The site on the dehydratase medium subunit from Clostridium pasteurianum poses a mixed chemical problem. It is made largely of loops, where leucines and aromatic rings lie among lysines, asparagines and exposed backbone groups. A binder has to cover the nonpolar patches without burying polar atoms that are left with no partner. Here the binder was a 115-residue nanobody. Nothing below was measured: all structures and effects are computed predictions.

Target sequence: MKEKFNINKPTINVYFNPNIKDKNILNNILLGMEEESIPYKIEENSEKDSVKLGYIAAKNSKLEVGIGIGTDNIIVIHYSKLTLNNPLFKVKITDTKKNIRFIGANAARLVKKNPFKNMDFMY

Starting nanobody: QVQLQESGGGLVQAGGSLRLSCAVSGITVSDYQMYWYRQAPGKQRELVAIIISEDETFYADSAKGRFTISRDNTKNTVYLQMDNLKPEDTAVYYCNAFGNLESYWGQGTQVTVSS

Computed backbone of the complex, before any changes:
């Protein structure tokens, strides 16, 4: 019932594996998206591969953007116009909390087509 | 053997323009996401621009409104047109291709903007 009531609100989808080592990573990503005022939906998924998680998240997103967080020590920002193995960004999880927050902000900026915040995109 | 070769860098006065080229062999640029990055001495490498297709381009804050990424699929070459250059744009500029979970980098080309 409430899921159907919320189904009209477009969101960035964040899919994560429940066995990730540090769930504070998730919170920092969400803060980045809140900073940019873009709504999001969080969902657990048993998939361990961040690229696959990001891909499915993006394909299921009416905003065409997905974030995947598997057990592979990376965070993926995926875009619905790209194929599975061509994620837009792969970011290695590091100790830098600022970088993690910028991942969420940049996913939101992708939706808005705004210029990206400077961060180390690699991998 | 994939090779990315940047060219077009050099010394230019502030307010000037440069056009960087990235000639690519061993892969087809239209099959890859193409990126320009830059790195100034002592700083982290930063994103400048992305091209996925002619209609899908993205820019970093520092490049918005001044830089244009494009590609010529018949020449298998990616370009970065840089206008209204500032001393802060001084850096080594790198071309990057990403696809099929593979990443290829050029050796970089130096851009120096004098005041």
């Amino acid at each position: 019932m409430k899921e159907k009531f919320n189904i009209n609100k477009p969101t960035i989808n964040v899919y994560f594996n429940p066995n990730i080592k540090d769930k504070n990573i998730l919170n920092n990503i969400l803060l980045g998206m809140e900073e940019e005022s873009i709504p999001y939906k969080i969902e657990e998924n048993s998939e361990k591969d961040s690229v696959k998680l990001g891909y499915i998240a993006a394909k299921n997103s009416k905003l065409e953007v997905g974030i995947g967080i598997g057990t592979d020590n990376i965070i993926v920002i995926h875009y619905s116009k790209l194929t599975l193995n061509n994620p837009l960004f792969k970011v290695k999880i590091t100790d830098t909390k600022k970088n993690i927050r910028f991942i969420g902000a940049n996913a939101a900026r992708l939706v808005k087509k705004n210029p990206f915040k400077n961060m180390d995109f690699m991998y | 053997q994939v090779q990315l070769q940047e060219s077009g860098g050099g010394l230019v006065q502030a307010g000037g323009s440069l056009r960087l080229s990235c000639a690519v062999s061993g892969i087809t640029v239209s099959d890859y996401q193409m990126y320009w990055y830059r790195q100034a001495p002592g700083k982290q490498r930063e994103l400048v621009a992305i091209i996925i297709s002619e209609d899908e381009t993205f820019y970093a804050d520092s490049a918005k409104g001044r830089f244009t990424i494009s590609r010529d699929n018949t020449k298998n070459t990616v370009y970065l047109q840089m206008d209204n250059l500032k001393p802060e744009d001084t850096a080594v500029y790198y071309c990057n291709a990403f696809g099929n979970l593979e990443s290829y980098w050029g050796q970089g080309t130096q851009v120096t903007v004098s005041s």

Numbering runs sequentially along each chain and follows no antibody scheme. In the starting model, the nanobody's CDR1 and CDR3 met the target around Asn85 to Leu88. CDR2 and the neighbouring framework covered target Tyr79, Phe89, Leu110, Phe116 and Phe121. All changes were made to the nanobody.

## Design 1: Q33L

Q33L, in CDR1, was predicted to be a setback. Gln33 had rested against target Leu82 and Asn86 and hydrogen-bonded to the backbone of Pro87. Leucine kept Leu82 and reached Leu88, but lost Asn86 and the hydrogen bond, while binder Ala60 picked up target Phe116. In this setting, the new nonpolar contacts apparently did not repay the loss. The starting design was kept.

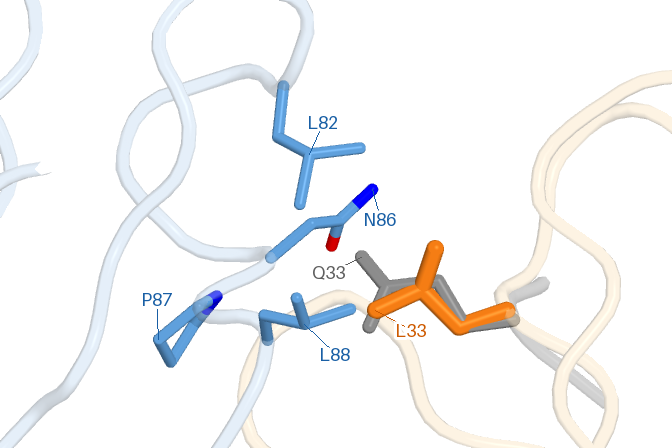
Q33L beside target Leu82, Asn86, Pro87 and Leu88, with the old side chain in gray, the new one in orange and target residues in blue. These views use one predicted model apiece and draw its polar contacts as dashes; the text counts only contacts that most of the models share.

## Design 2: E56S and F58Y

Predicted binding fell after E56S and F58Y, both in CDR2. Glu56 had lain against target Tyr79, hydrogen-bonded to it and formed a salt bridge with Lys81. Short, uncharged serine held no lasting contact. Tyr58 kept the phenylalanine's contacts with target Leu110 and Phe116 but lost Lys113. Removing the carboxylate was a plausible cause, though neither change was tested alone, and both were dropped.

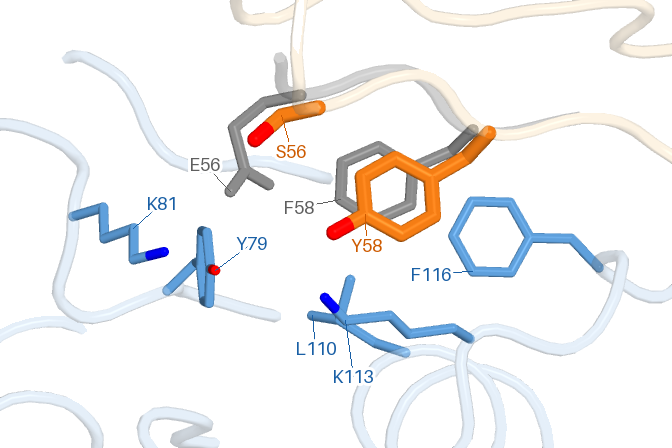
E56S and F58Y near target Tyr79, Lys81, Leu110, Lys113 and Phe116.

## Design 3: F58S and L101G

Relative to the best design so far, F58S with L101G was predicted to bind far worse. Phe58 had covered target Leu110, Lys113 and Phe116. Leu101, in CDR3, had touched Val51 and Asn85, pairing its backbone with the latter's. The variant could not be placed reliably on the target, perhaps because nonpolar bulk had been stripped from separate parts of the interface at once.

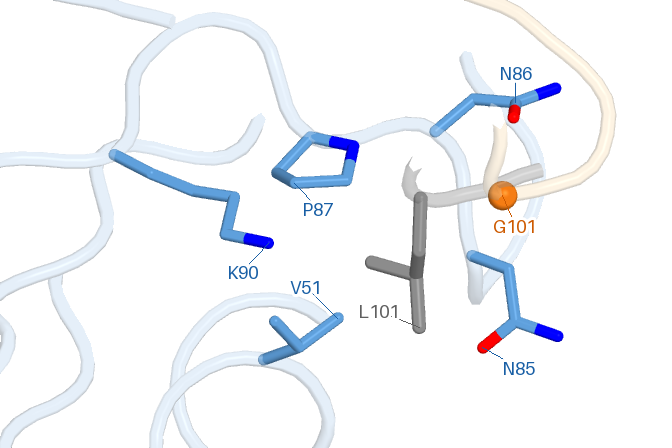
L101G near target Val51, Asn85, Asn86 and Pro87.

## Design 4: Y35I and F98I

Y35I with F98I did severe harm to predicted binding. Tyr35, in CDR1, had hydrogen-bonded to the backbone of target Leu88, and Phe98, in CDR3, had lain against Asn86, Pro87 and Tyr123. Isoleucine offers neither a hydroxyl nor a flat ring. No dependable binding arrangement emerged, so the damage could not be divided between the changes.

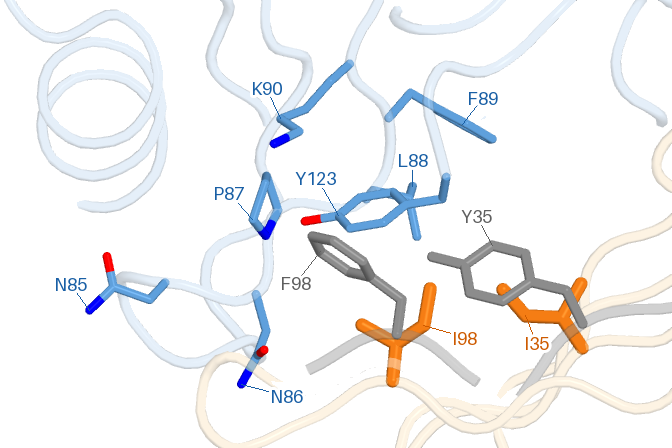
Y35I and F98I near target Asn86, Pro87, Leu88 and Tyr123.

## Design 5: F98Y

The F98Y variant had computed binding on par with the best design so far. Tyrosine retained target Pro87 and Tyr123 and exchanged Asn86 for Lys90. A ring of similar shape seemed to do the same job, with the hydroxyl adding no evident benefit. Phe98 stayed.

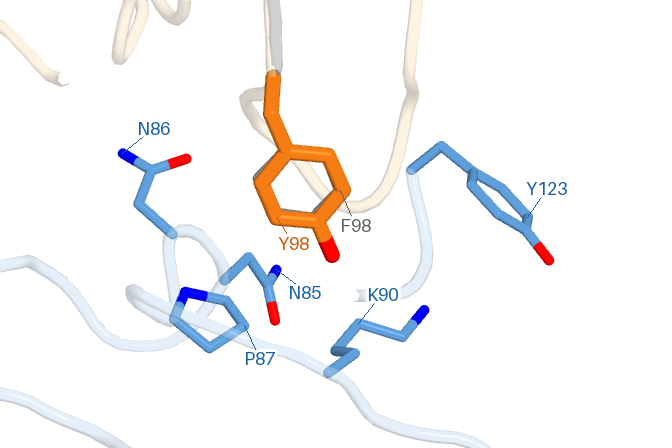
F98Y among target Asn86, Pro87, Lys90 and Tyr123.

## Design 6: N100L

N100L, in CDR3, was predicted to be a major setback, and the model found no trustworthy placement for it. Asn100 had hydrogen-bonded to target Asn86 through its backbone, which leucine also has, so that contact alone did not explain the result. A small polar side chain may have helped the loop hold its shape.

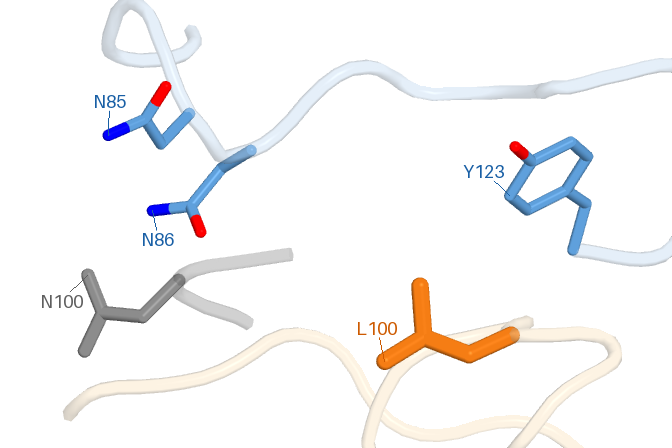
N100L laid onto the earlier design's pose, near target Asn85, Asn86 and Tyr123.

## Design 7: Q33M and L101N

Modelled binding was reduced after Q33M and L101N. Methionine preserved the contacts with target Leu82 and Asn86 but not the hydrogen bond to Pro87. Asn101 still touched target Asn85, yet lost both the backbone pairing and Val51. Binder Tyr37 also came away from target Phe121. Either change could have been responsible, and the starting design remained the best so far.

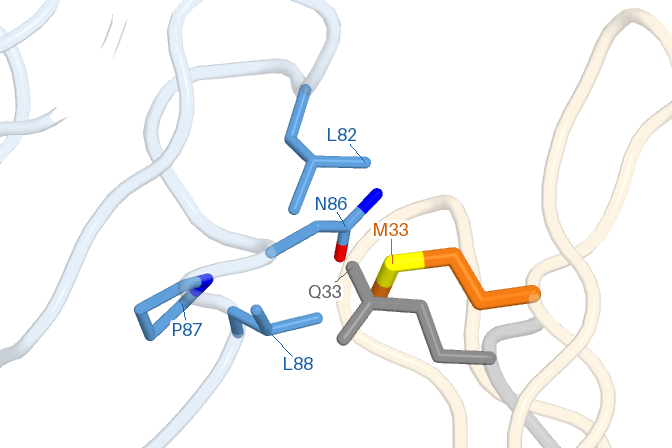
Q33M beside target Leu82, Asn86, Pro87 and Leu88.

## Design 8: F98W and L101I

Compared with the best design so far, F98W with L101I was expected to bind much worse. Tryptophan kept target Tyr123, reached Lys90 and hydrogen-bonded to the Pro87 backbone, but left Asn86. Ile101 had no stable contact where leucine had held Val51 and Asn85, and binder Asp61 lost its contact with target Pro115. The larger ring, or isoleucine's branching next to the backbone, may have displaced the loop.

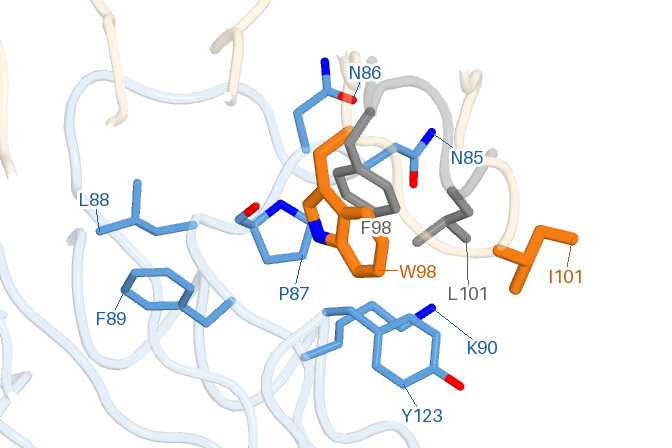
F98W and L101I near target Asn85, Asn86, Pro87, Lys90 and Tyr123.

## Design 9: G99L

G99L, in CDR3, was beneficial for predicted binding. Glycine had only grazed target Asn85 and Asn86, and leucine merely brushed Asn86. The clearer differences lay nearby: binder Gln33 gained a hydrogen bond to the Asn86 backbone, while Phe98 lost contact with that residue. The benefit was probably indirect, perhaps from restraining a flexible loop. G99L was carried forward.

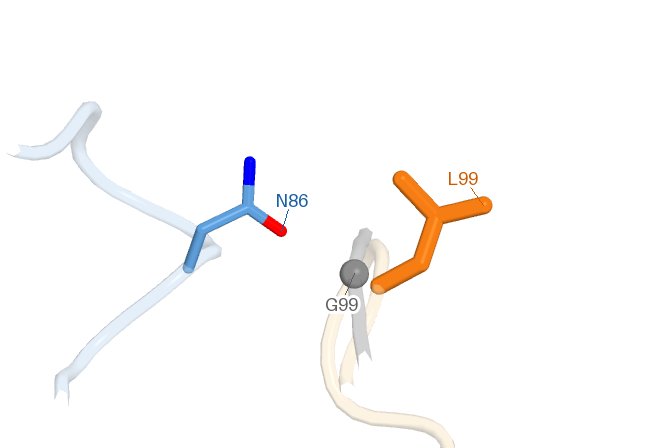
G99L beside target Asn86.

## Design 10: F58L and L101S

The variant with F58L and L101S had weaker predicted binding than the best design so far, which now carried Leu99. Leu58 kept target Leu110 and Phe116 but not Lys113. Ser101 preserved the backbone pairing with Asn85 but no longer nestled against it or Val51. Binder Tyr37 gained target Met122 and binder Ile52 gained Leu88, apparently too little to offset the smaller side chains.

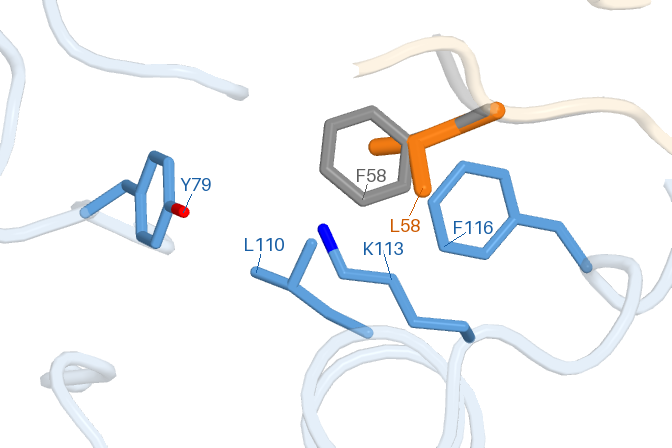
F58L near target Tyr79, Leu110, Lys113 and Phe116.

## Design 11: Q33L

Q33L, now made alongside Leu99, was predicted to be a large setback. Glutamine had been hydrogen-bonding to the backbones of target Asn86 and Pro87, whereas leucine touched only Leu82. Binder Leu101 gained target Pro87, and Phe98 lost a contact with Lys90. The penalty may have exceeded that in design 1 because there was more hydrogen bonding to lose and leucine did not reach Leu88.

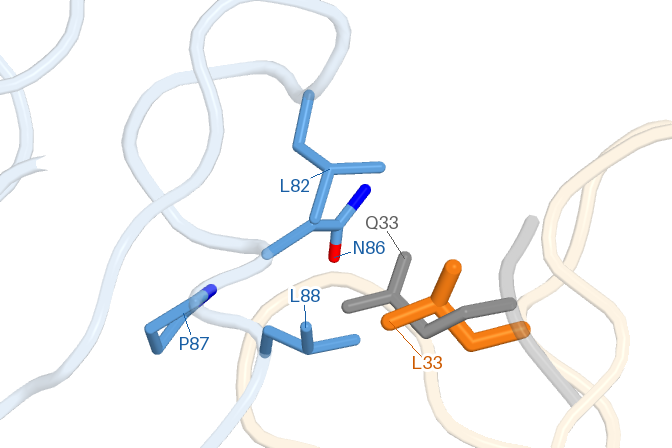
Q33L in the Leu99 background, with target Leu82, Asn86, Pro87 and Leu88.

## Design 12: I52M and E56D

Computed binding declined after I52M and E56D in CDR2. Methionine kept target Tyr79 but traded Leu82 for Leu88. In this background Glu56 had formed salt bridges with target Lys81 and Lys113 as well as engaging Tyr79, and the shorter aspartate retained only Lys113. This suggested that reach mattered along with charge, although Met52 may have contributed. Neither change was kept.

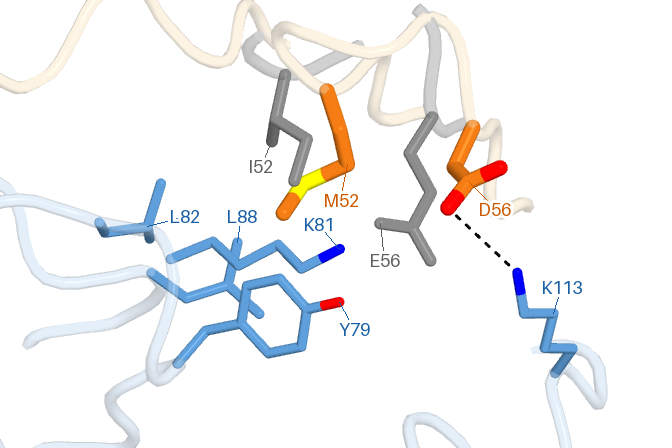
I52M and E56D near target Tyr79, Lys81, Leu82, Leu88 and Lys113.

## Design 13: N100D

Relative to the best design so far, N100D was predicted to bind about the same. The backbone hydrogen bond to target Asn86 survived. Aspartate closely matches asparagine in shape, so together with design 6 this suggested a need for a compact polar residue, charged or not. Asn100 was retained.

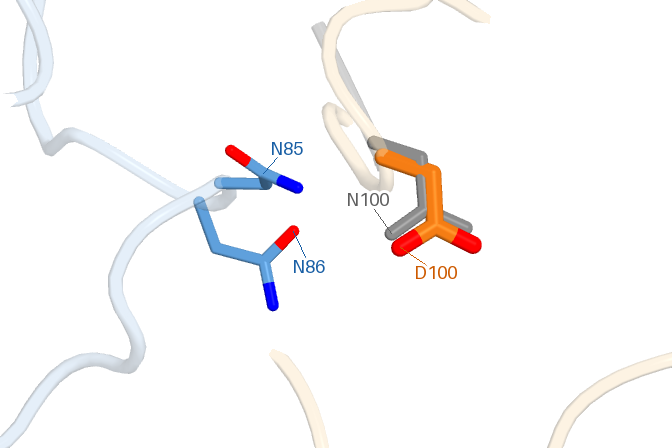
N100D beside target Asn85 and Asn86.

## Design 14: Q33N and N100D

Q33N with N100D was harmful to modelled binding. Asn33 still hydrogen-bonded to the backbones of target Asn86 and Pro87, but no longer lay snugly against Leu82 and Asn86. Asp100 kept its backbone bond. Since N100D alone had been neutral, shortening residue 33 was the likelier cause, implying that hydrogen bonds alone were not enough there.

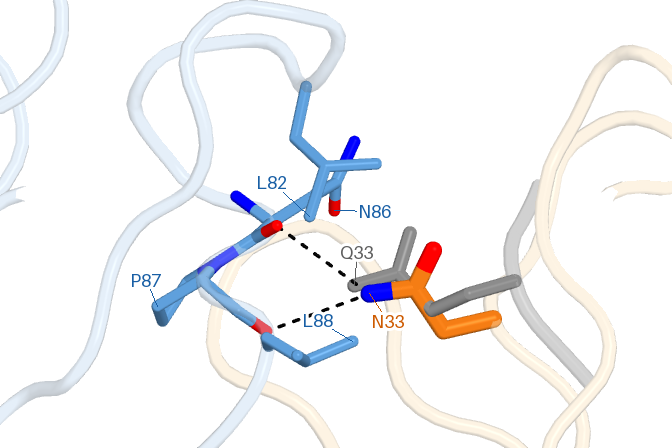
Q33N beside target Leu82, Asn86, Pro87 and Leu88.

## Design 15: S53P and E54G

The variant with S53P and E54G, in CDR2, had stronger predicted binding than the best design so far. Neither original residue had held the target steadily. Pro53 just skimmed target Leu82 and Gly54 stayed clear, but binder Phe58 gained Tyr79. Proline followed by glycine often suits a tight turn, so the pair may have settled the loop. Both were carried forward, their separate effects unknown.

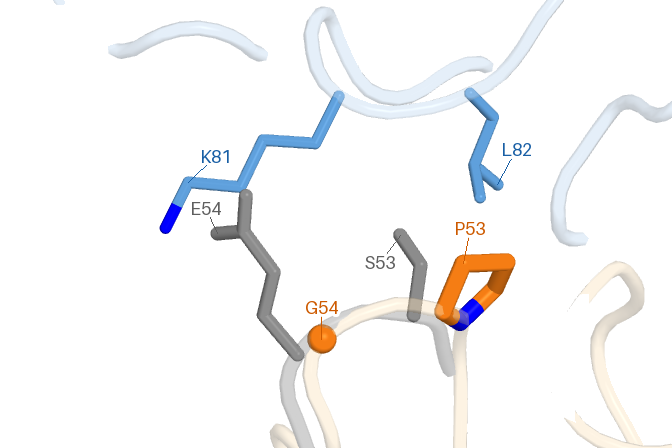
S53P and E54G near target Lys81 and Leu82.

## Design 16: Y32N and I52L

Y32N with I52L was predicted to be a wash. Tyr32, in CDR1, had made only glancing contact with target Asn86, and asparagine made nothing lasting. Leu52 kept target Tyr79 but lost Leu82, and binder Phe58 slipped off Tyr79. The contacts did not explain why these losses cost so little. The changes were not adopted.

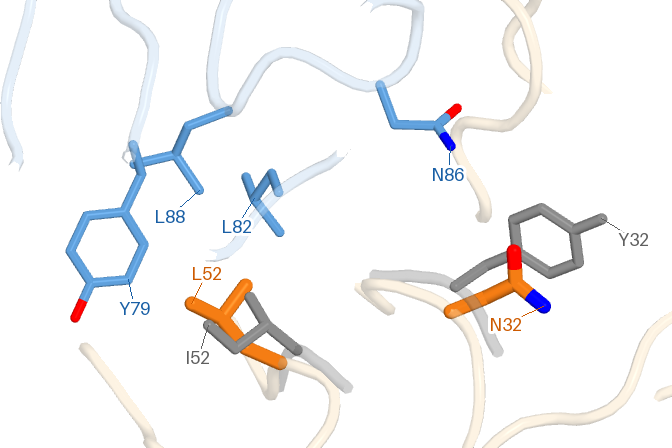
Y32N and I52L near target Tyr79, Leu82, Asn86 and Leu88.

## Design 17: V29S and Q33L

Predicted binding improved after V29S and Q33L in CDR1. Residue 29 had no steady hold on the target before or after. Leu33 gave up glutamine's hydrogen bonds but now fitted against target Leu82, Asn86 and Leu88 together. In the framework, Arg45 gained a hydrogen bond to the backbone of target Phe121, while Leu47 lost Phe116.

Leucine's fit was fuller than in designs 1 and 11, which may explain the reversal. Ser29, the earlier CDR2 changes or both could have allowed it, and no design separated them. Both new changes were kept.

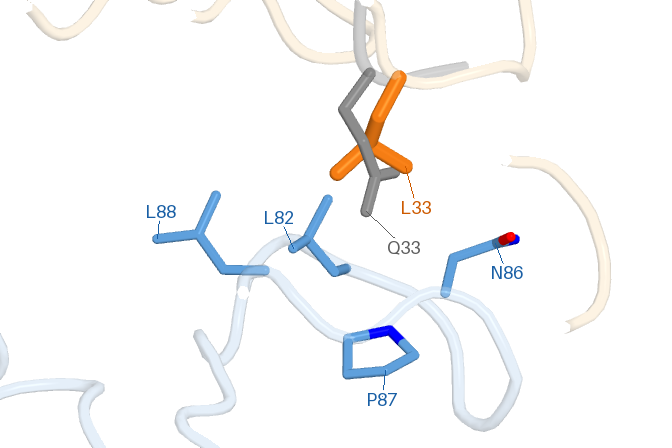
Q33L in design 17, with target Leu82, Asn86, Pro87 and Leu88.

## Design 18: L33N and L99S

Against the best design so far, L33N with L99S was expected to bind worse. Asn33 hydrogen-bonded to target Asn86 and the Pro87 backbone but gave up leucine's close fit, including Leu82 and Leu88. Ser99, like leucine, scarcely met the target, brushing Asn85 and Asn86. Binder Arg45 lost its bond to target Phe121. The result echoed design 14, though replacing Leu99 may also have mattered.

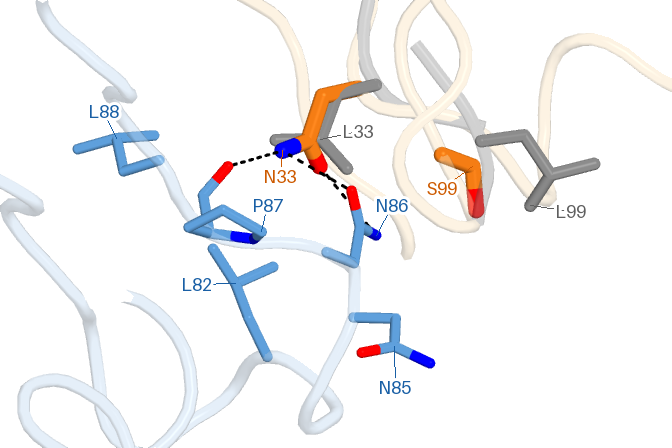
L33N and L99S near target Leu82, Asn85, Asn86, Pro87 and Leu88.

## What the predictions favored

Design 17 was the best overall, carrying V29S, Q33L, S53P, E54G and G99L. It was predicted to bind far better than the start, with a confidently modelled interface.

Final nanobody: QVQLQESGGGLVQAGGSLRLSCAVSGITSSDYLMYWYRQAPGKQRELVAIIIPGDETFYADSAKGRFTISRDNTKNTVYLQMDNLKPEDTAVYYCNAFLNLESYWGQGTQVTVSS

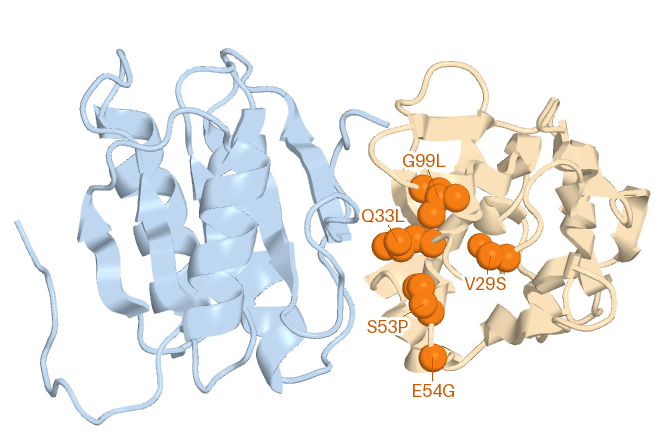
The final complex, with the target in pale blue, the binder in pale orange and side chains that differ from the start as orange spheres.

The final model rested on broad nonpolar contact. Binder Tyr37, Leu47 and Ile50 covered target Leu88, Phe89, Phe116 and Phe121 between them. Binder Tyr59 and Asp61 paired with the Phe116 backbone, and Asp61 formed a salt bridge with Arg109. These binder positions were never varied, so their importance was inferred from structure alone.

In CDR2, the predictions favored Phe58 over target Leu110 and Phe116, an aliphatic residue at 52 against Tyr79, and a long acidic side chain at 56 to reach Tyr79, Lys81 and Lys113. In CDR3, they favored phenylalanine or tyrosine at 98 against target Pro87 and Tyr123, asparagine or aspartate at 100, and leucine at 101 against Val51 and Asn85. In CDR1, Tyr35 supplied a hydrogen bond to the target's Leu88 backbone. Position 33 seemed to need contact with Leu82 and Asn86, supported by either glutamine's hydrogen bonding or leucine's added reach to Leu88. Leucine was favored there only in a design that also had Ser29, Pro53 and Gly54.

The predictions argued against leucine at 100, asparagine at 33, shortening Glu56, and replacing Phe58 or Leu101, though most of that evidence came from paired changes. Every improved design included a change at a position with little or no target contact, so the predictions also favored attention to the residues that shape the loops.